The starting design is an antibody Fv that sits against a polyketide cyclase from Actinomycetota, mainly through its heavy-chain loops. No experiments inform this account: all structures and binding effects are computational predictions.

Target sequence: MASLRHERQVDAPADFVWAVIRDPASIPAWFPGIVSCTVEGTRRTIRTATGLEIPEEILVSDALLRRFAYRITAPLYELHVGTIDVFALDSHSSLCVYGTTALPDTLALIVAGATKGALEEIARLAETSYHQATE

Starting design: VH: EVHLVESGGGLVQPGRSLRLSCAASGFEILLYNMHWVRQAPGKGLEWVSDIQAISDKPGYADSVKGRFTVSRDNAKNSLYLQMNSLRGEDTAIYYCAKNSGGLFGKDGLAMDVWGQGTTVTVSS VL: DIQMTQSPILLSASVGDRVTITCRASQSIGNYLNWYQQRTNGSPRLLIYAASKLQSGVPSRFSGSGSGTDFTLTINSLQPDDEADYYCQQSDVDFPWTFGAGTRLEIK

Numbering is sequential along each chain. Heavy-chain Asn33 and Gln52 hydrogen-bond to the backbone of target Thr50 and Gly51, while heavy-chain Leu31, Ile54, Leu103 and Phe104 lie against largely hydrophobic surfaces. Light-chain Val93 touches target Thr50, and light-chain Asp94 forms a salt bridge with target Arg47. Each round mutates the parent sequence, meaning the best design so far.

## Round 1

Problem: Heavy-chain Ile54 contacts target Leu52 and Leu76, and heavy-chain Leu103 contacts target Leu52 and Ile110. What follows from mutating isoleucine 54 to phenylalanine and leucine 103 to methionine?

Solution: The modelled interface improves, and both mutations enter the parent sequence. Phe54 additionally reaches target Leu107. Met103 adds target Ile54, and its backbone hydrogen-bonds to target Thr48 and Thr50. A broad ring and a flexible chain plausibly fill this hydrophobic surface better, though their contributions cannot be separated.

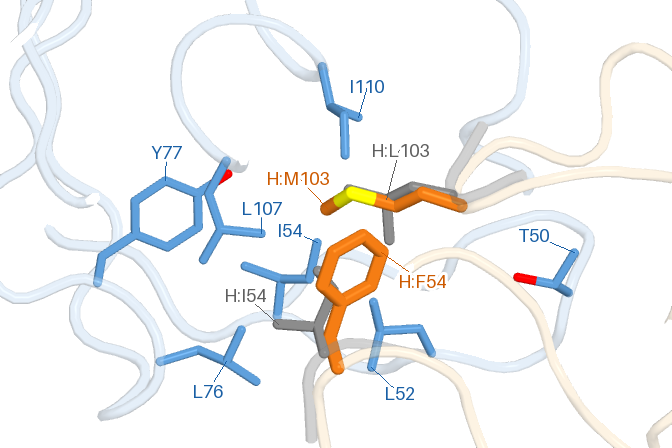
Heavy-chain Phe54 and Met103 near target Leu52, Leu76 and Ile110, with old side chains gray, new ones orange and target residues blue. Here and below, any dashes link polar atoms that lie close in one sampled model; the text follows the consensus of the predictions, so the two can differ.

## Round 2

Problem: Heavy-chain Glu28 grazes target Thr106, while heavy-chain Gln52 bonds to the target Gly51 backbone and rests on target Leu52. How do glutamate 28 to serine and glutamine 52 to alanine fare?

Solution: The modelled interface deteriorates sharply, so the parent stays. Ser28 has no stable contact, and Ala52 only brushes target Leu52. Losing the glutamine's hydrogen bond is the likelier cause, although neither mutation is tested alone.

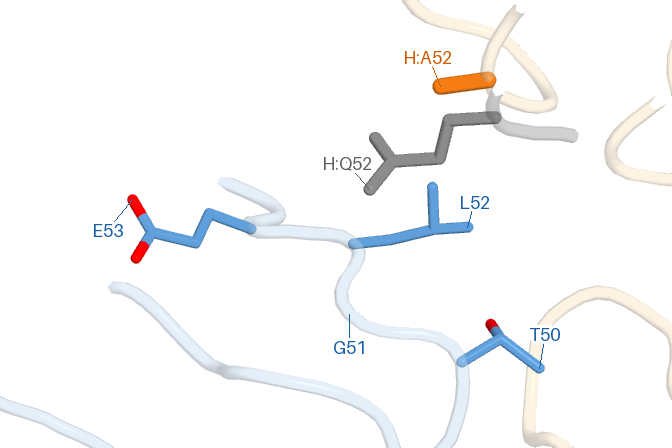
Heavy-chain glutamine 52 to alanine, beside target Gly51 and Leu52.

## Round 3

Problem: Heavy-chain Phe54 covers target Leu52, Leu76 and Leu107; heavy-chain Phe104 nestles among target Phe31, Gly33, Ile34, Thr48 and Ala114. What happens with phenylalanine 54 to tryptophan and phenylalanine 104 to proline?

Solution: The pair is dropped after a large deterioration in the modelled interface. No reliable placement emerges, so new contacts cannot be read. Proline removes a well-surrounded ring and constrains the backbone, which could suffice, leaving tryptophan's effect unknown.

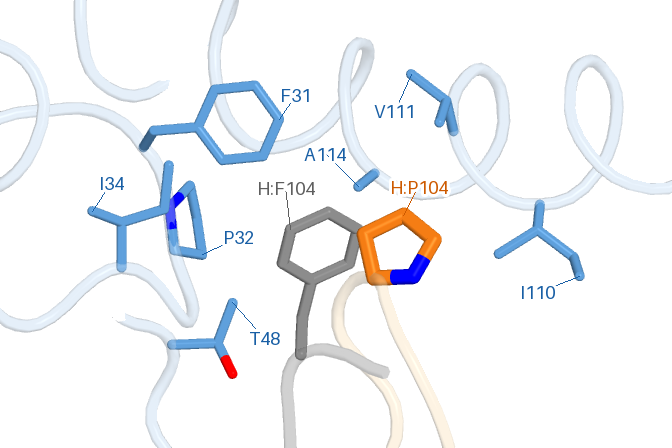
Heavy-chain phenylalanine 104 to proline, with target Phe31, Ile34 and Ala114.

## Round 4

Problem: Heavy-chain Gly101 skims target Thr50, and heavy-chain Leu109 leans on it. What do glycine 101 to serine and leucine 109 to proline do?

Solution: The parent is retained, as the modelled interface deteriorates severely. The antibody's position becomes uncertain. Either mutation might distort the third heavy-chain loop, which supplies much of the contact surface.

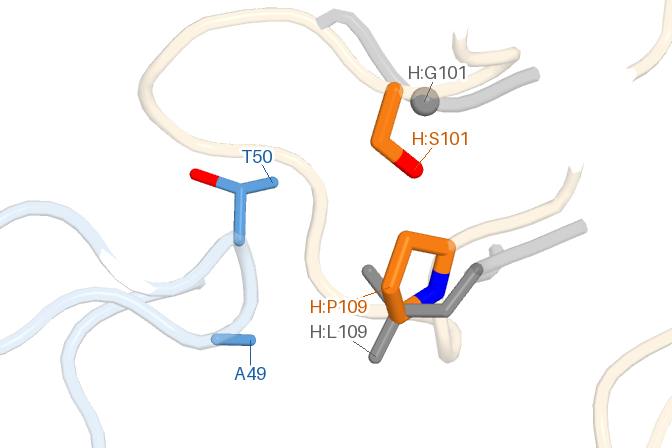
Heavy-chain glycine 101 to serine and leucine 109 to proline, near target Ala49 and Thr50.

## Round 5

Problem: Heavy-chain Ala53 makes only slight contact with target Leu52. What is the effect of alanine 53 to glutamine?

Solution: This mutation improves the modelled interface and is carried forward. Gln53 hydrogen-bonds to target Thr50 and lies against target Leu52, apparently supplying reach and polarity that alanine lacks. Nearby, heavy-chain Met103 loses its backbone hydrogen bonds but meets target Tyr77, and heavy-chain Phe104 trades target Gly33 for target Ile54.

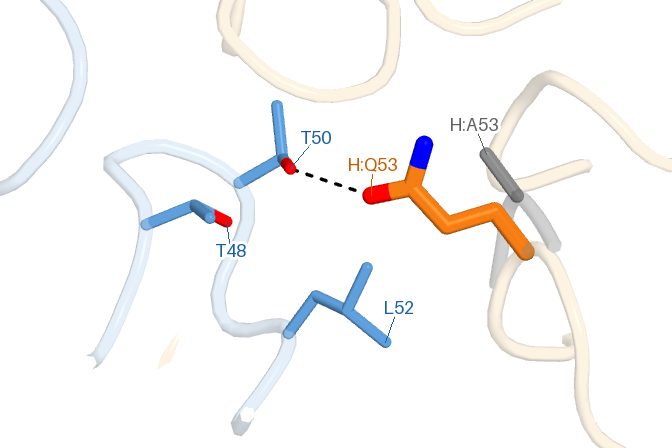
Heavy-chain alanine 53 to glutamine, beside target Thr50 and Leu52.

## Round 6

Problem: Heavy-chain Gly102 hardly meets target Thr50, which heavy-chain Leu109 rests against. Where do glycine 102 to leucine and leucine 109 to glutamine lead?

Solution: The modelled interface deteriorates, and neither is kept. Both new residues relate to target Thr50 much as before, and heavy-chain Lys106 gains contact with target Pro32. These contacts do not explain the decline; the loop may need glycine's flexibility at 102.

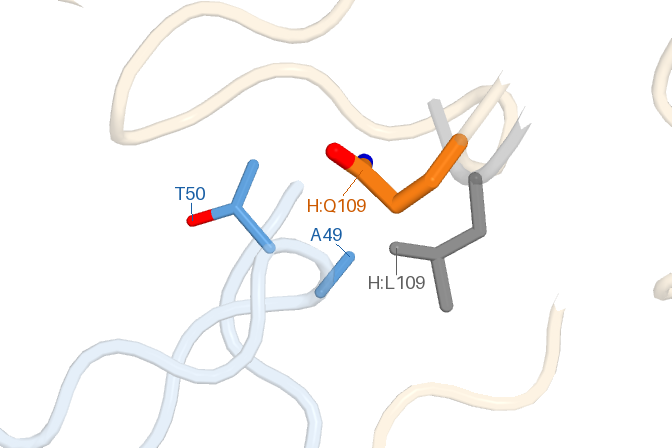
Heavy-chain leucine 109 to glutamine, near target Ala49 and Thr50.

## Round 7

Problem: Heavy-chain Met103 touches target Tyr77 and Ile110, while heavy-chain Gly105 brushes target Ala49 and Thr50. What comes of methionine 103 to tryptophan and glycine 105 to valine?

Solution: A steep deterioration of the modelled interface leaves the parent in place. Yet Trp103 spreads onto target Leu52, Ile54 and Leu76, while Val105 grazes target Gly33 and Ala49. Wider contact is evidently no guarantee: the bulky ring or the branched valine may strain the loop.

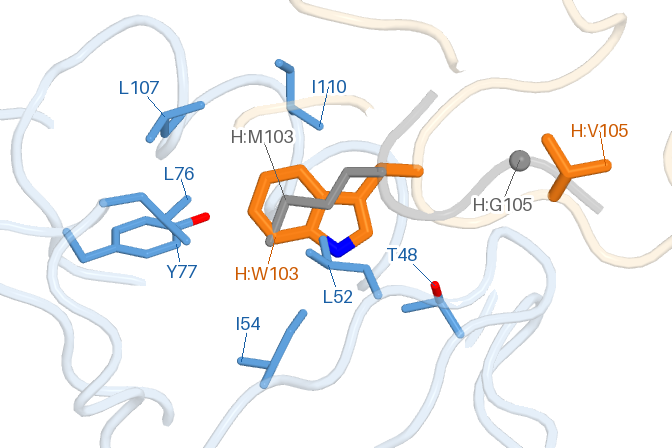
Heavy-chain methionine 103 to tryptophan and glycine 105 to valine, with target Leu52, Tyr77 and Ile110.

## Round 8

Problem: Heavy-chain Gly101 lies at the edge of contact with target Thr50. What does glycine 101 to alanine do by itself?

Solution: The modelled interface is essentially unchanged, and the parent keeps glycine. Ala101 still only skims target Thr50, suggesting that a methyl group fits but adds little.

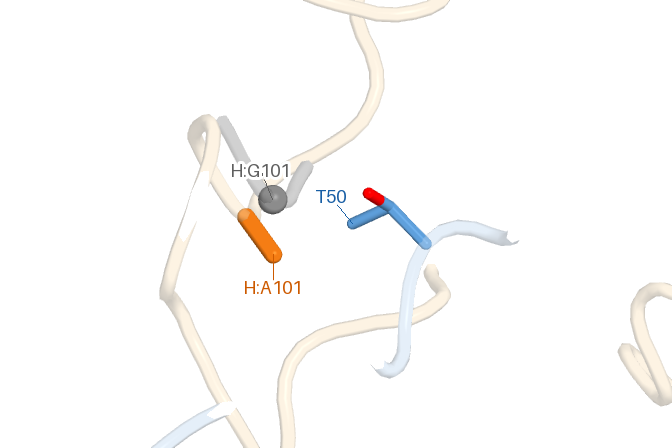
Heavy-chain glycine 101 to alanine, beside target Thr50.

## Round 9

Problem: Heavy-chain Leu31 sits on target Ile110, and heavy-chain Phe54 on target Leu52, Leu76 and Leu107. How does the design respond to leucine 31 to tyrosine and phenylalanine 54 to proline?

Solution: The modelled interface deteriorates greatly, and both are discarded. The complex has no dependable arrangement. Proline probably cannot cover the leucines, and tyrosine may crowd the target helix, but either could be responsible.

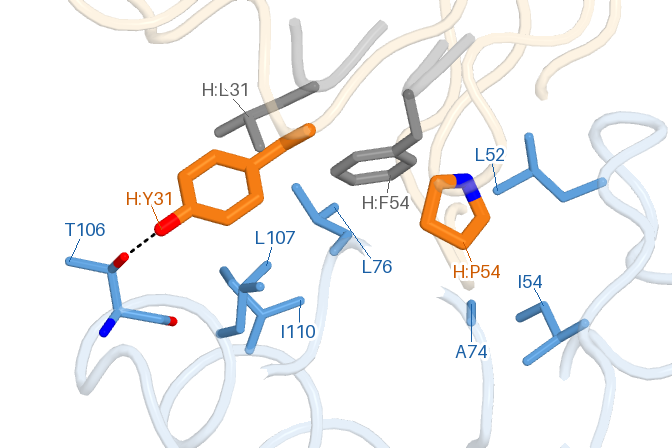
Heavy-chain leucine 31 to tyrosine and phenylalanine 54 to proline, near target Leu76, Leu107 and Ile110.

## Round 10

Problem: Heavy-chain Phe104 occupies a pocket of target Phe31, Ile34, Thr48, Ile54, Val111 and Ala114; heavy-chain Gly105 grazes target Ala49 and Thr50. What results from phenylalanine 104 to leucine and glycine 105 to arginine?

Solution: Again the parent stands, because the modelled interface deteriorates markedly. Leu104 reaches only target Gly33 and Thr48, Arg105 remains peripheral, and heavy-chain Met103 leaves target Tyr77 and Ile110. An underfilled pocket is a plausible cause, though losing glycine may also matter.

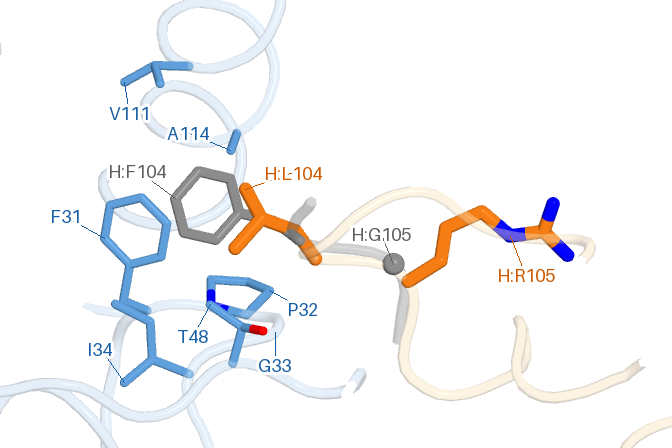
Heavy-chain phenylalanine 104 to leucine and glycine 105 to arginine, with target Phe31, Ile34 and Val111.

## Round 11

Problem: Heavy-chain Gly101 brushes target Thr50, and heavy-chain Leu109 presses against it. What happens when glycine 101 to alanine accompanies leucine 109 to asparagine?

Solution: Both join the parent sequence, for the modelled interface improves. Asn109 keeps the Thr50 contact and hydrogen-bonds to the target Ala49 backbone, while heavy-chain Lys106 meets target Pro32. Since Ala101 alone made little difference, asparagine probably drives the gain. Its short amide seems suited to this backbone, where the longer glutamine of round 6 showed no such bond.

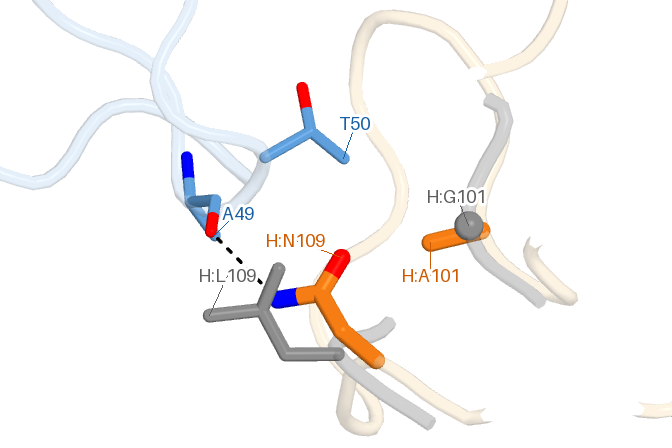
Heavy-chain glycine 101 to alanine and leucine 109 to asparagine, beside target Ala49 and Thr50.

## Round 12

Problem: Heavy-chain Phe54 spans target Leu52, Leu76 and Leu107. How does phenylalanine 54 to valine compare?

Solution: With valine the modelled interface deteriorates, so phenylalanine stays. Val54 touches target Tyr77 instead of the leucines, and heavy-chain Gln53 loses its bond to target Thr50. Valine appears too short to bridge the patch.

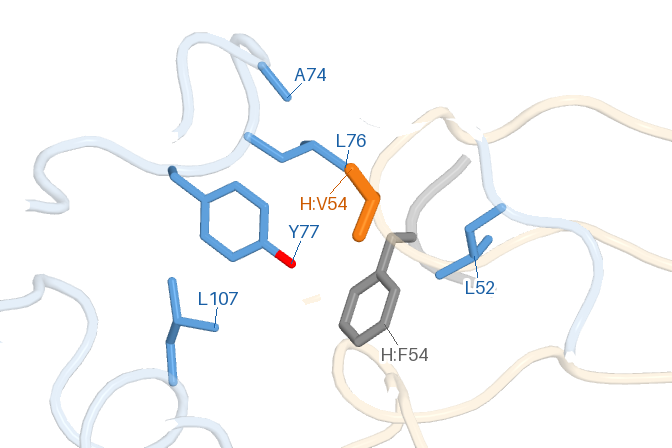
Heavy-chain phenylalanine 54 to valine, among target Leu52, Leu76, Tyr77 and Leu107.

## Round 13

Problem: Heavy-chain Phe104 sits in the pocket lined by target Phe31, Ile34 and Val111. What does phenylalanine 104 to tryptophan bring?

Solution: The modelled interface holds about level, and the parent is unchanged. Trp104 keeps the pocket contacts and adds target Ile46 and Ile110, while heavy-chain Met103 shifts from Ile110 to target Ile54 and Leu76. The pocket seems to accept either aromatic, with rearrangement perhaps offsetting any gain.

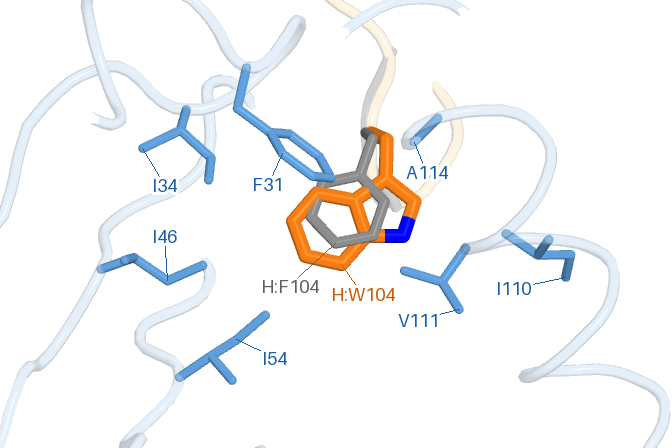
Heavy-chain phenylalanine 104 to tryptophan, among target Phe31, Ile46 and Ile110.

## Round 14

Problem: Heavy-chain Ala101 skims target Thr50, and heavy-chain Lys106 rests on target Pro32. What follows from alanine 101 to serine and lysine 106 to leucine?

Solution: Neither is adopted, since the modelled interface deteriorates. The new residues keep the same partners, and heavy-chain Met103 regains its backbone hydrogen bonds. However, heavy-chain Phe104 loses target Ile54 and heavy-chain Asn109 stops resting on target Thr50, hinting at an unfavorable loop shift.

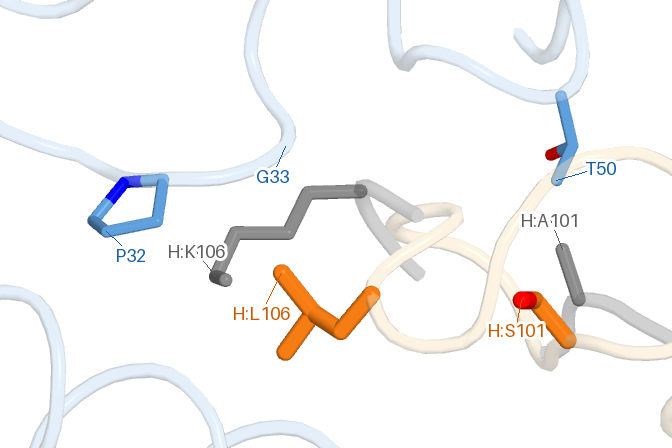
Heavy-chain alanine 101 to serine and lysine 106 to leucine, near target Pro32 and Thr50.

## Round 15

Problem: Heavy-chain Phe54 contacts target Leu52, Leu76 and Leu107, while heavy-chain Asn109 bonds to the target Ala49 backbone and touches target Thr50. How do phenylalanine 54 to leucine and asparagine 109 to tyrosine fare?

Solution: The modelled interface deteriorates substantially, and the parent remains. Leu54 retains only target Leu52, and Tyr109 lies against target Ala49 and Thr50 without the hydrogen bond. Both losses probably contribute.

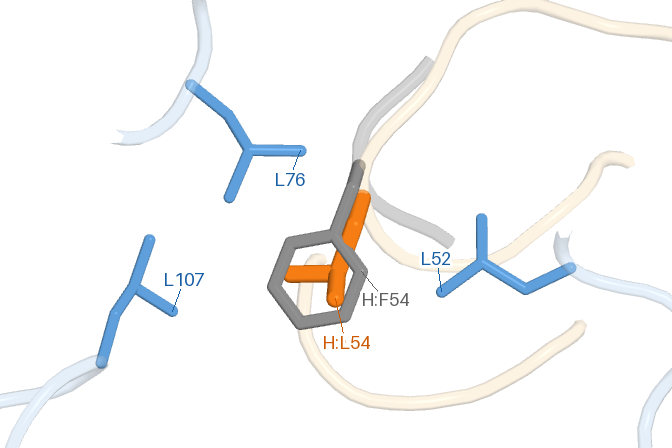
Heavy-chain phenylalanine 54 to leucine, with target Leu52, Leu76 and Leu107.

## What the target wants

The best design comes from round 11 and carries heavy-chain Gln53, Phe54, Ala101, Met103 and Asn109. Its modelled interface is greatly improved over the start and is predicted with confidence.

Final design: VH: EVHLVESGGGLVQPGRSLRLSCAASGFEILLYNMHWVRQAPGKGLEWVSDIQQFSDKPGYADSVKGRFTVSRDNAKNSLYLQMNSLRGEDTAIYYCAKNSAGMFGKDGNAMDVWGQGTTVTVSS VL: DIQMTQSPILLSASVGDRVTITCRASQSIGNYLNWYQQRTNGSPRLLIYAASKLQSGVPSRFSGSGSGTDFTLTINSLQPDDEADYYCQQSDVDFPWTFGAGTRLEIK

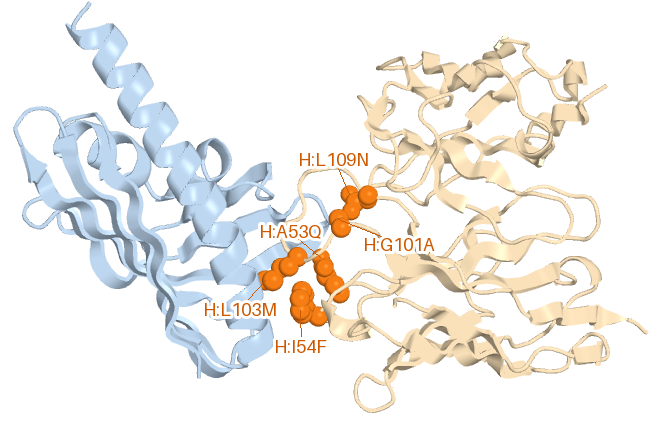
The final complex, with the target pale blue, the binder pale orange and mutated side chains as orange spheres.

The predictions favor hydrophobic coverage beside a polar rim. On the heavy chain, that means an aromatic at 104 for the pocket around target Phe31, phenylalanine at 54 across target Leu52, Leu76 and Leu107, and Met103 and Leu31 against target Ile110. Amide side chains at heavy-chain 33, 52, 53 and 109 supply hydrogen bonds along target Ala49 to Gly51. Light-chain Val93 and Asp94 retain their contacts with target Thr50 and Arg47, though neither is varied.

The predictions disfavor smaller side chains at heavy-chain 54. Paired mutations also suggest avoiding prolines in these loops, shrinking heavy-chain 52 or 104, and replacing heavy-chain Gly102 or Gly105 with bulky residues.